Designing a minibinder for a DUF2442 domain-containing protein from Bacillota

Target sequence: MNKDINYYLSRGFDAKAAEYFSNGRKIIQAVTANDDFTLTLHFDNGEVRLLDMKPVLLPGTVFEPFSKIENFKRVYLDSSHCVSWDIDPAIDSTVVWSNKIDLCPDSCYMDSQPIKGGI

Starting binder, 72 residues: GEKEIKKILLEMIEKEAKKSKGFDLEGAYNELSSEDKKKLLEEFPDFDPSKYPSVAPTKEILVDFIYDELKN

Predicted structure:
Amino acid sequence: MNKDINYYLSRGFDAKAAEYFSNGRKIIQAVTANDDFTLTLHFDNGEVRLLDMKPVLLPGTVFEPFSKIENFKRVYLDSSHCVSWDIDPAIDSTVVWSNKIDLCPDSCYMDSQPIKGGI
Amino acid sequence: GEKEIKKILLEMIEKEAKKSKGFDLEGAYNELSSEDKKKLLEEFPDFDPSKYPSVAPTKEILVDFIYDELKN
């Protein structure tokens, strides 16, 4: 059940976030890591979107280790449908959650660009 | 009270911000101390971390939004 855009604006959300939440939160159903450090994301509304990870993989961020393609390709969806990577692949991130870095679906949708819908 | 609940909410948001892009409260809630979970659930027994927005312009805006939603 979504509130209208003015509900979110009146609570201090910026226009981009207010528009997103007023249209309903999206759920990621599939993720594919591409060789150019982008992610192809399939959302529950049928949209297919491209997320450019290069700005996020910069030195000094927690995502820096995934600027190596073999690490980047170990992407998965966790049980909350977040785009996820394990820092140490020998550690179970469901037990040691600090071993997981992730992107929430809201930010993935808001930061991605449409690929012509594919459906 | 309000001040203590908002402090707990802010702590969850700050912990999540260190390891992710956006604020996935579900993970941060699961990592709360037993004391903080107890305080939160004493006041809001039906608290559900998955119900709330994970992106806002500031952490303070998100804290205030979640608290207002918990109140009604």

Where do the two meet? The binder's K19 and K21 pair backbone to backbone with the target's D102 and C104, and K19 also leans on the target's W97. A later binder loop and helix 4 cover a largely hydrophobic target surface that includes Y7, Y8, F13, F21 and M110. All structures and outcomes here come from computation, not from experiment.

1. The substitution S54->T changes a binder loop serine that touches the target's C104 and hydrogen-bonds to its D106. Does this candidate still hold onto the target as well as the starting design? Prediction: Yes, and even better. Threonine keeps those contacts, and the binder's D24 now meets C104 too. Its branched side chain may steady the loop while preserving the hydroxyl. T54 is carried forward.

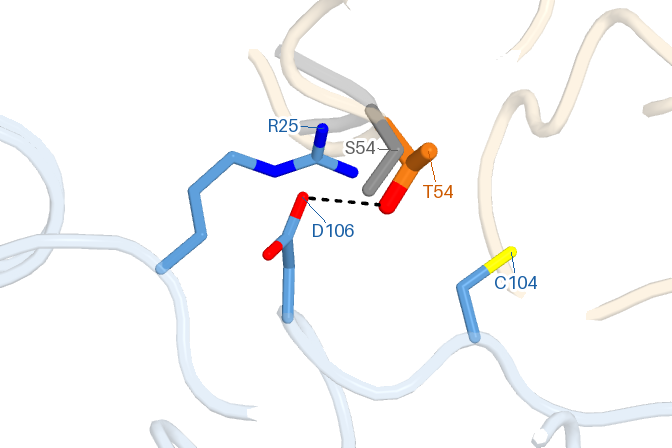
S54->T, with the old side chain gray, the new one orange, and the target's R25, C104 and D106 blue. In every panel, a dashed line is a polar contact in that particular model; the description keeps to bonds found in a majority of the models.

2. The binder's E31, in helix 2, rests on the target's W97, and its loop residue P53 lies against the target's F13 and F21. Tighter or looser binding after E31->V and P53->Y? Prediction: Much looser. No reliable binding arrangement emerges. Losing proline's rigidity may unsettle the loop, but either substitution could be responsible, and neither is kept.

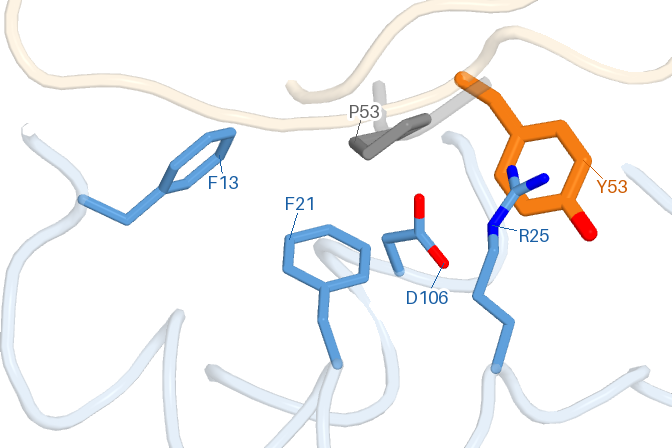
P53->Y, overlaid on the earlier pose, with the target's F13, F21, R25 and D106.

3. V55->Y replaces a loop valine touching the target's D106, S107 and M110, while I61->V shortens a helix 4 residue lying on its G12 and F13. How should this candidate rank against the best design so far? Prediction: Above it. Y55 touches the target's D14, A17 and M110 and hydrogen-bonds to D14, while V61 keeps the old partners. A ring tipped with a hydroxyl plausibly suits this mixed surface, though neither substitution can be credited alone. Both are kept.

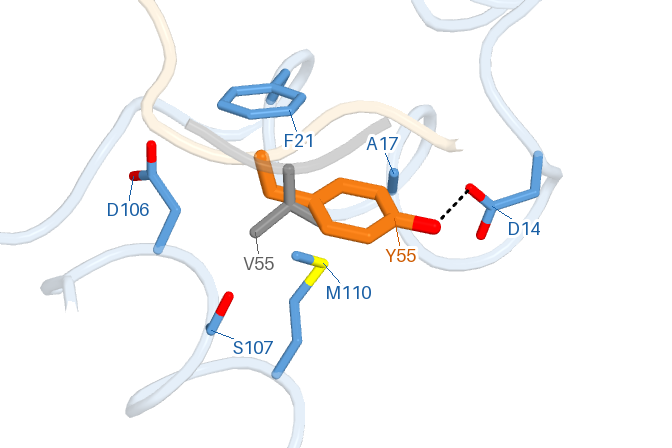
V55->Y among the target's D14, A17, F21, D106, S107 and M110.

4. S20->D alters a loop serine hydrogen-bonded to the target's D102, and F65->W enlarges a helix 4 ring nestled among its Y7, Y8, R11 and F13. Does the candidate hold on as well as before? Prediction: No, far less well. It cannot be placed with confidence. Aspartate may repel D102, tryptophan may be too bulky, or both.

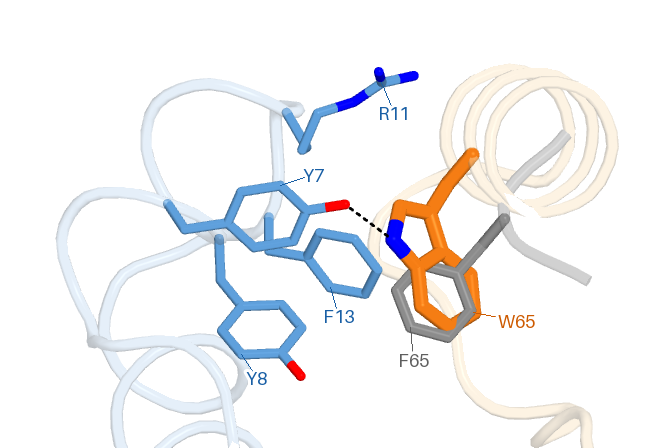
F65->W with the target's Y7, Y8, R11 and F13.

5. F65->Y adds a hydroxyl to that same ring, and E26->R reverses the charge of a helix 2 residue hydrogen-bonded to the target's S80. Tighter or looser? Prediction: Much looser. No dependable complex results. The cost could lie in burying a hydroxyl or in losing the bond to S80; this pair cannot tell us which.

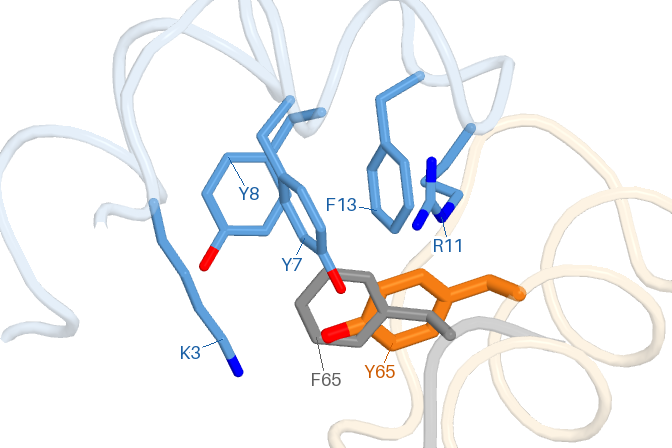
F65->Y with the target's K3, Y7, Y8, R11 and F13.

6. The binder's loop residue G22 only grazes the target's C104. Where does G22->N rank against the best design so far? Prediction: Far below it. Asparagine hydrogen-bonds to the target backbone at D102 and C104, but the binder's K19 and S20 lose their hydrogen bonds to D102. Making room for a side chain probably distorts the loop, so new bonds come at the expense of existing ones.

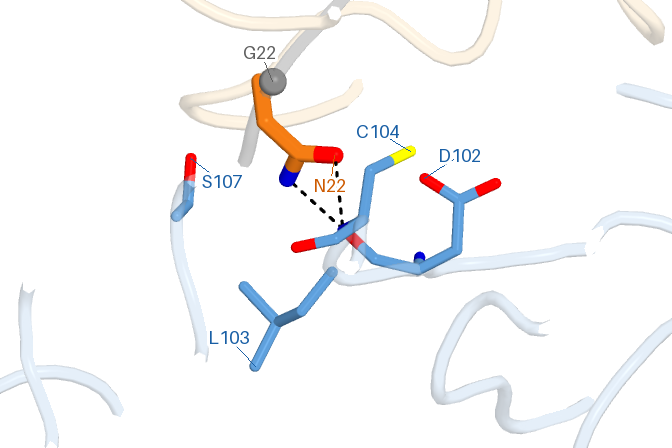
G22->N beside the target's D102, L103, C104 and S107.

7. Y55->I removes the tyrosine that bonds to the target's D14 and touches its A17 and M110. Does the binder hold on as well? Prediction: No, much less well. Its placement becomes uncertain. Losing the ring and hydroxyl may matter, but the similar valine is tolerated in the starting design, so contacts do not explain the size of the drop.

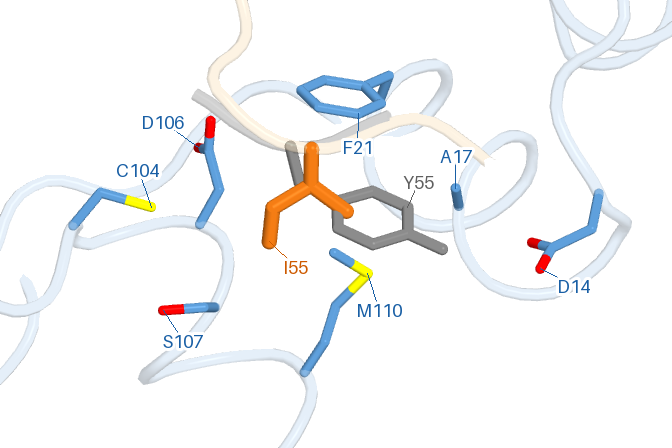
Y55->I with target residues including D14, A17, F21 and M110.

8. The binder's P53 now sits against the target's F21. Tighter or looser binding after P53->Q? Prediction: Far looser. There is no trustworthy arrangement to inspect. This time the proline changes alone, which suggests that its compact ring and fixed backbone shape the loop for this aromatic surface.

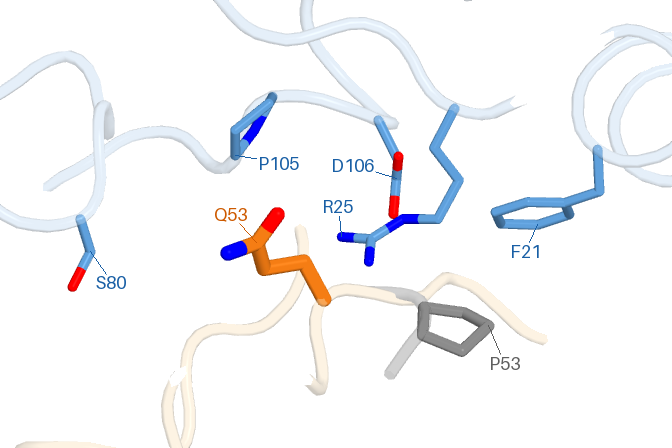
P53->Q, overlaid on the earlier pose, with the target's F21, R25, S80, P105 and D106.

9. Y55->G strips away the side chain that reaches the target's D14, A17 and M110. How does this candidate rank against the best design so far? Prediction: Far below it. No convincing fit appears. Glycine offers little to pack with and probably makes the loop floppier as well.

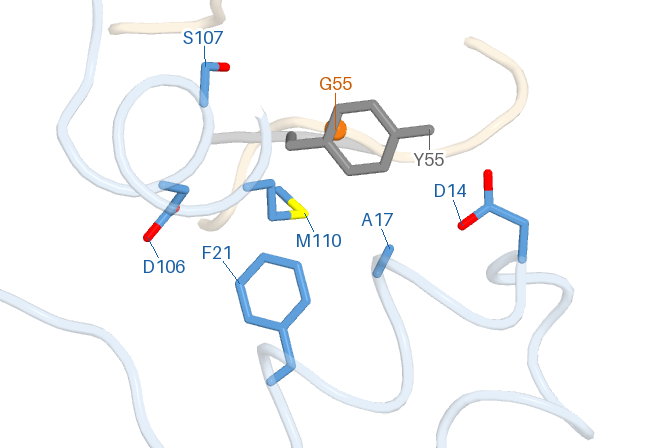
Y55->G among the target's D14, A17, F21, D106, S107 and M110.

10. Next along the binder loop, A56 rests on the target's F13. Does the A56->T candidate keep its grip? Prediction: No, it holds on far less well. Its position on the target is unresolved. The space against F13 may admit a methyl group but not a branched, polar side chain.

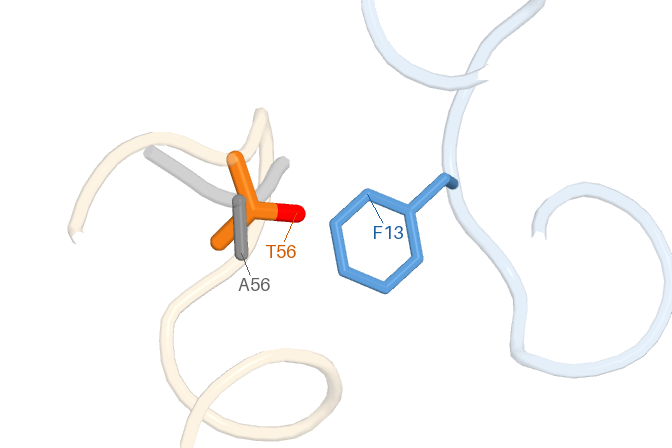
A56->T beside the target's F13.

11. G22->W puts a large ring where the loop glycine just brushes the target's C104. Tighter or looser? Prediction: Much looser. The complex cannot be modelled reliably. Together with asparagine, this suggests that the position needs glycine's small size or backbone freedom.

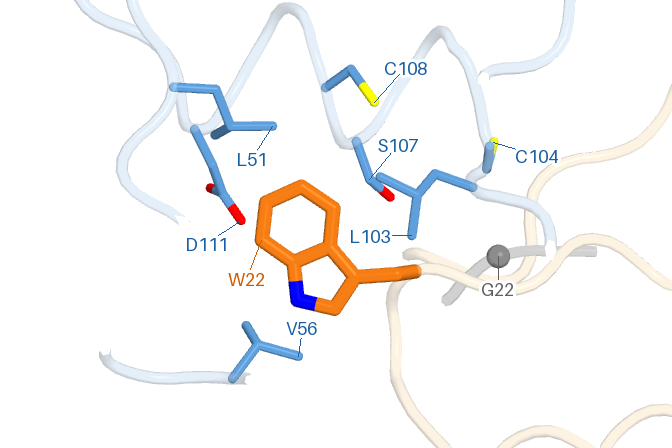
G22->W with target residues including V56, L103, C104 and D111.

12. The binder's loop residue K21 lies along the target's V56, F63 and L103, pairs with its backbone at D102 and C104, and forms a salt bridge with its D111. The binder's A28, in helix 2, touches the target's W97. How does K21->S with A28->S rank against the best design so far? Prediction: Far below it. S21 retains only the backbone bond to C104, S28 has no lasting contact, and the binder's K19 loses bonds to the target backbone. New contacts from the binder's F23 evidently do not compensate. Losing lysine's reach and charge is a plausible cause, though A28->S may contribute.

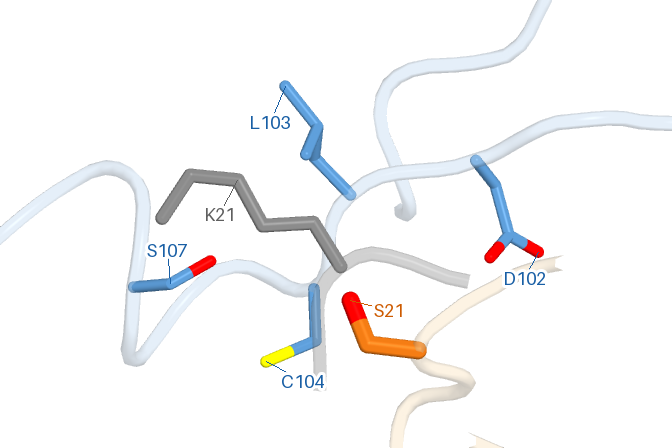
K21->S, with the old binder overlaid on the new pose, beside the target's D102, L103, C104 and S107.

13. A28->W enlarges the alanine touching the target's W97. Does this candidate hold on as well as before? Prediction: No, far less well. It finds no clear placement. Two tryptophans can stack, but here the binder helix probably lies too close to admit a second ring.

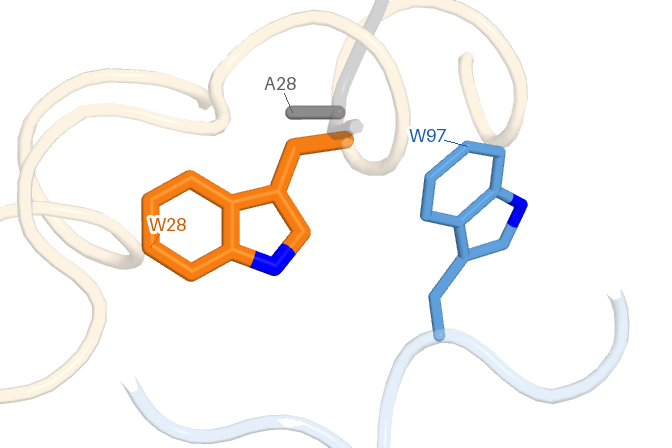
A28->W beside the target's W97.

14. The binder's loop residue D24 touches the target's C82 and sits near its negatively charged D78. Tighter or looser binding after D24->P? Prediction: Tighter. Proline nestles against the target's C82 and C104, and the binder's P53 regains contact with the target's F13. Relief of charge repulsion and a stiffer loop may both help. P24 is carried forward.

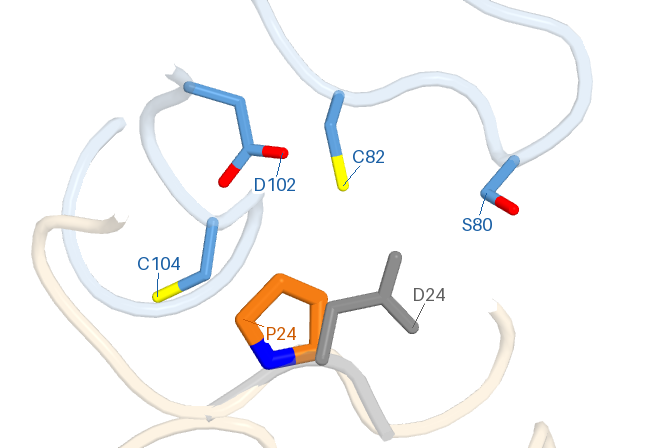
D24->P with the target's S80, C82, D102 and C104.

15. In helix 4, the binder's E69 hydrogen-bonds to the target's Y7. Where does E69->Y rank against the best design so far? Prediction: Below it. The new tyrosine makes no consistent contact, although the binder's D68 gains a salt bridge with the target's R11. Glutamate's carboxylate is probably the better partner for Y7's hydroxyl, and E69 stays.

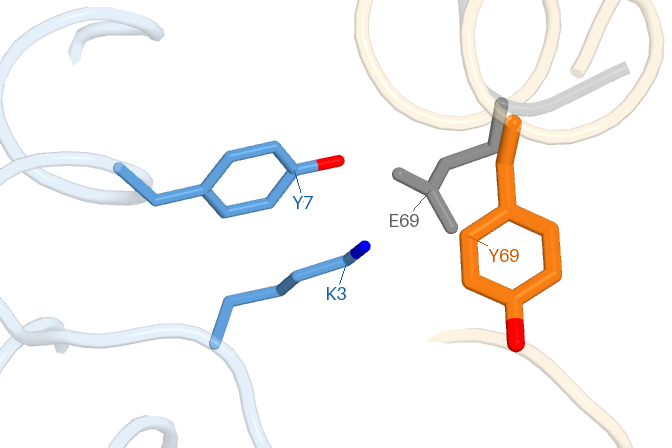
E69->Y with the target's K3 and Y7.

16. In helix 1, the binder's E16 touches the target's W97 and lies near its acidic D102. Does the E16->V candidate hold on as well as before? Prediction: Yes, and even better. Valine keeps the contact with W97 without the negative charge, which likely eases repulsion from D102. V16 is kept.

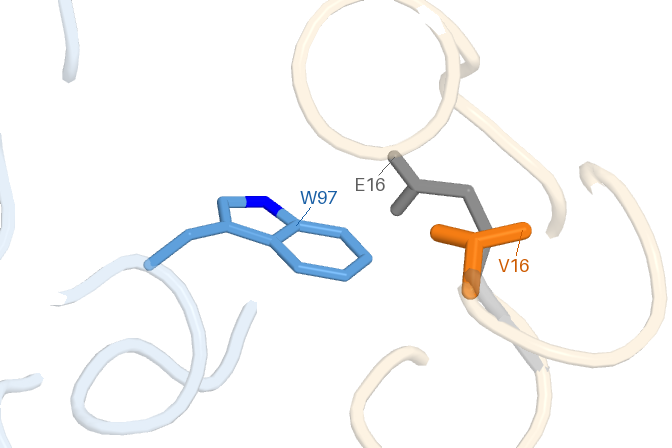
E16->V beside the target's W97.

The best design overall combines E16->V, D24->P, S54->T, V55->Y and I61->V, and is predicted to bind far better than the start.

Final sequence: GEKEIKKILLEMIEKVAKKSKGFPLEGAYNELSSEDKKKLLEEFPDFDPSKYPTYAPTKEVLVDFIYDELKN

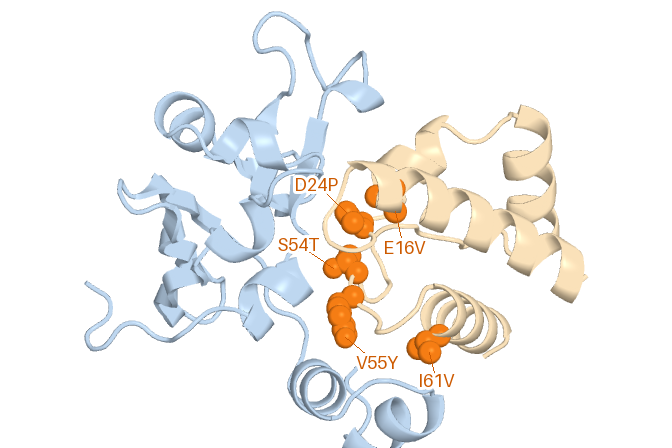
The final complex, with the target pale blue, the binder pale orange, and side chains that differ from the start as orange spheres.

So what does this target want from a binder? Along the target's D102 to C104, the predictions favor backbone pairing through the binder's K19 and K21, with K21 long enough to cross hydrophobic residues and reach the target's D111, and with glycine at binder position 22. They favor uncharged, compact side chains near the target's aspartates, as with the binder's V16 and P24, and a small A28 against the target's W97.

On the surface around the target's F13 and F21, they favor a binder loop with rigid P53, hydroxyl-bearing T54, aromatic Y55 and small A56. In helix 4, V61 and F65 supply hydrophobic contact and E69 a hydrogen bond, although 61 and 65 change only in paired substitutions. The predictions argue against adding bulk at binder positions 22, 28 and 56, giving up P53, placing acid beside acid, and gaining new contacts at the cost of the backbone pairing.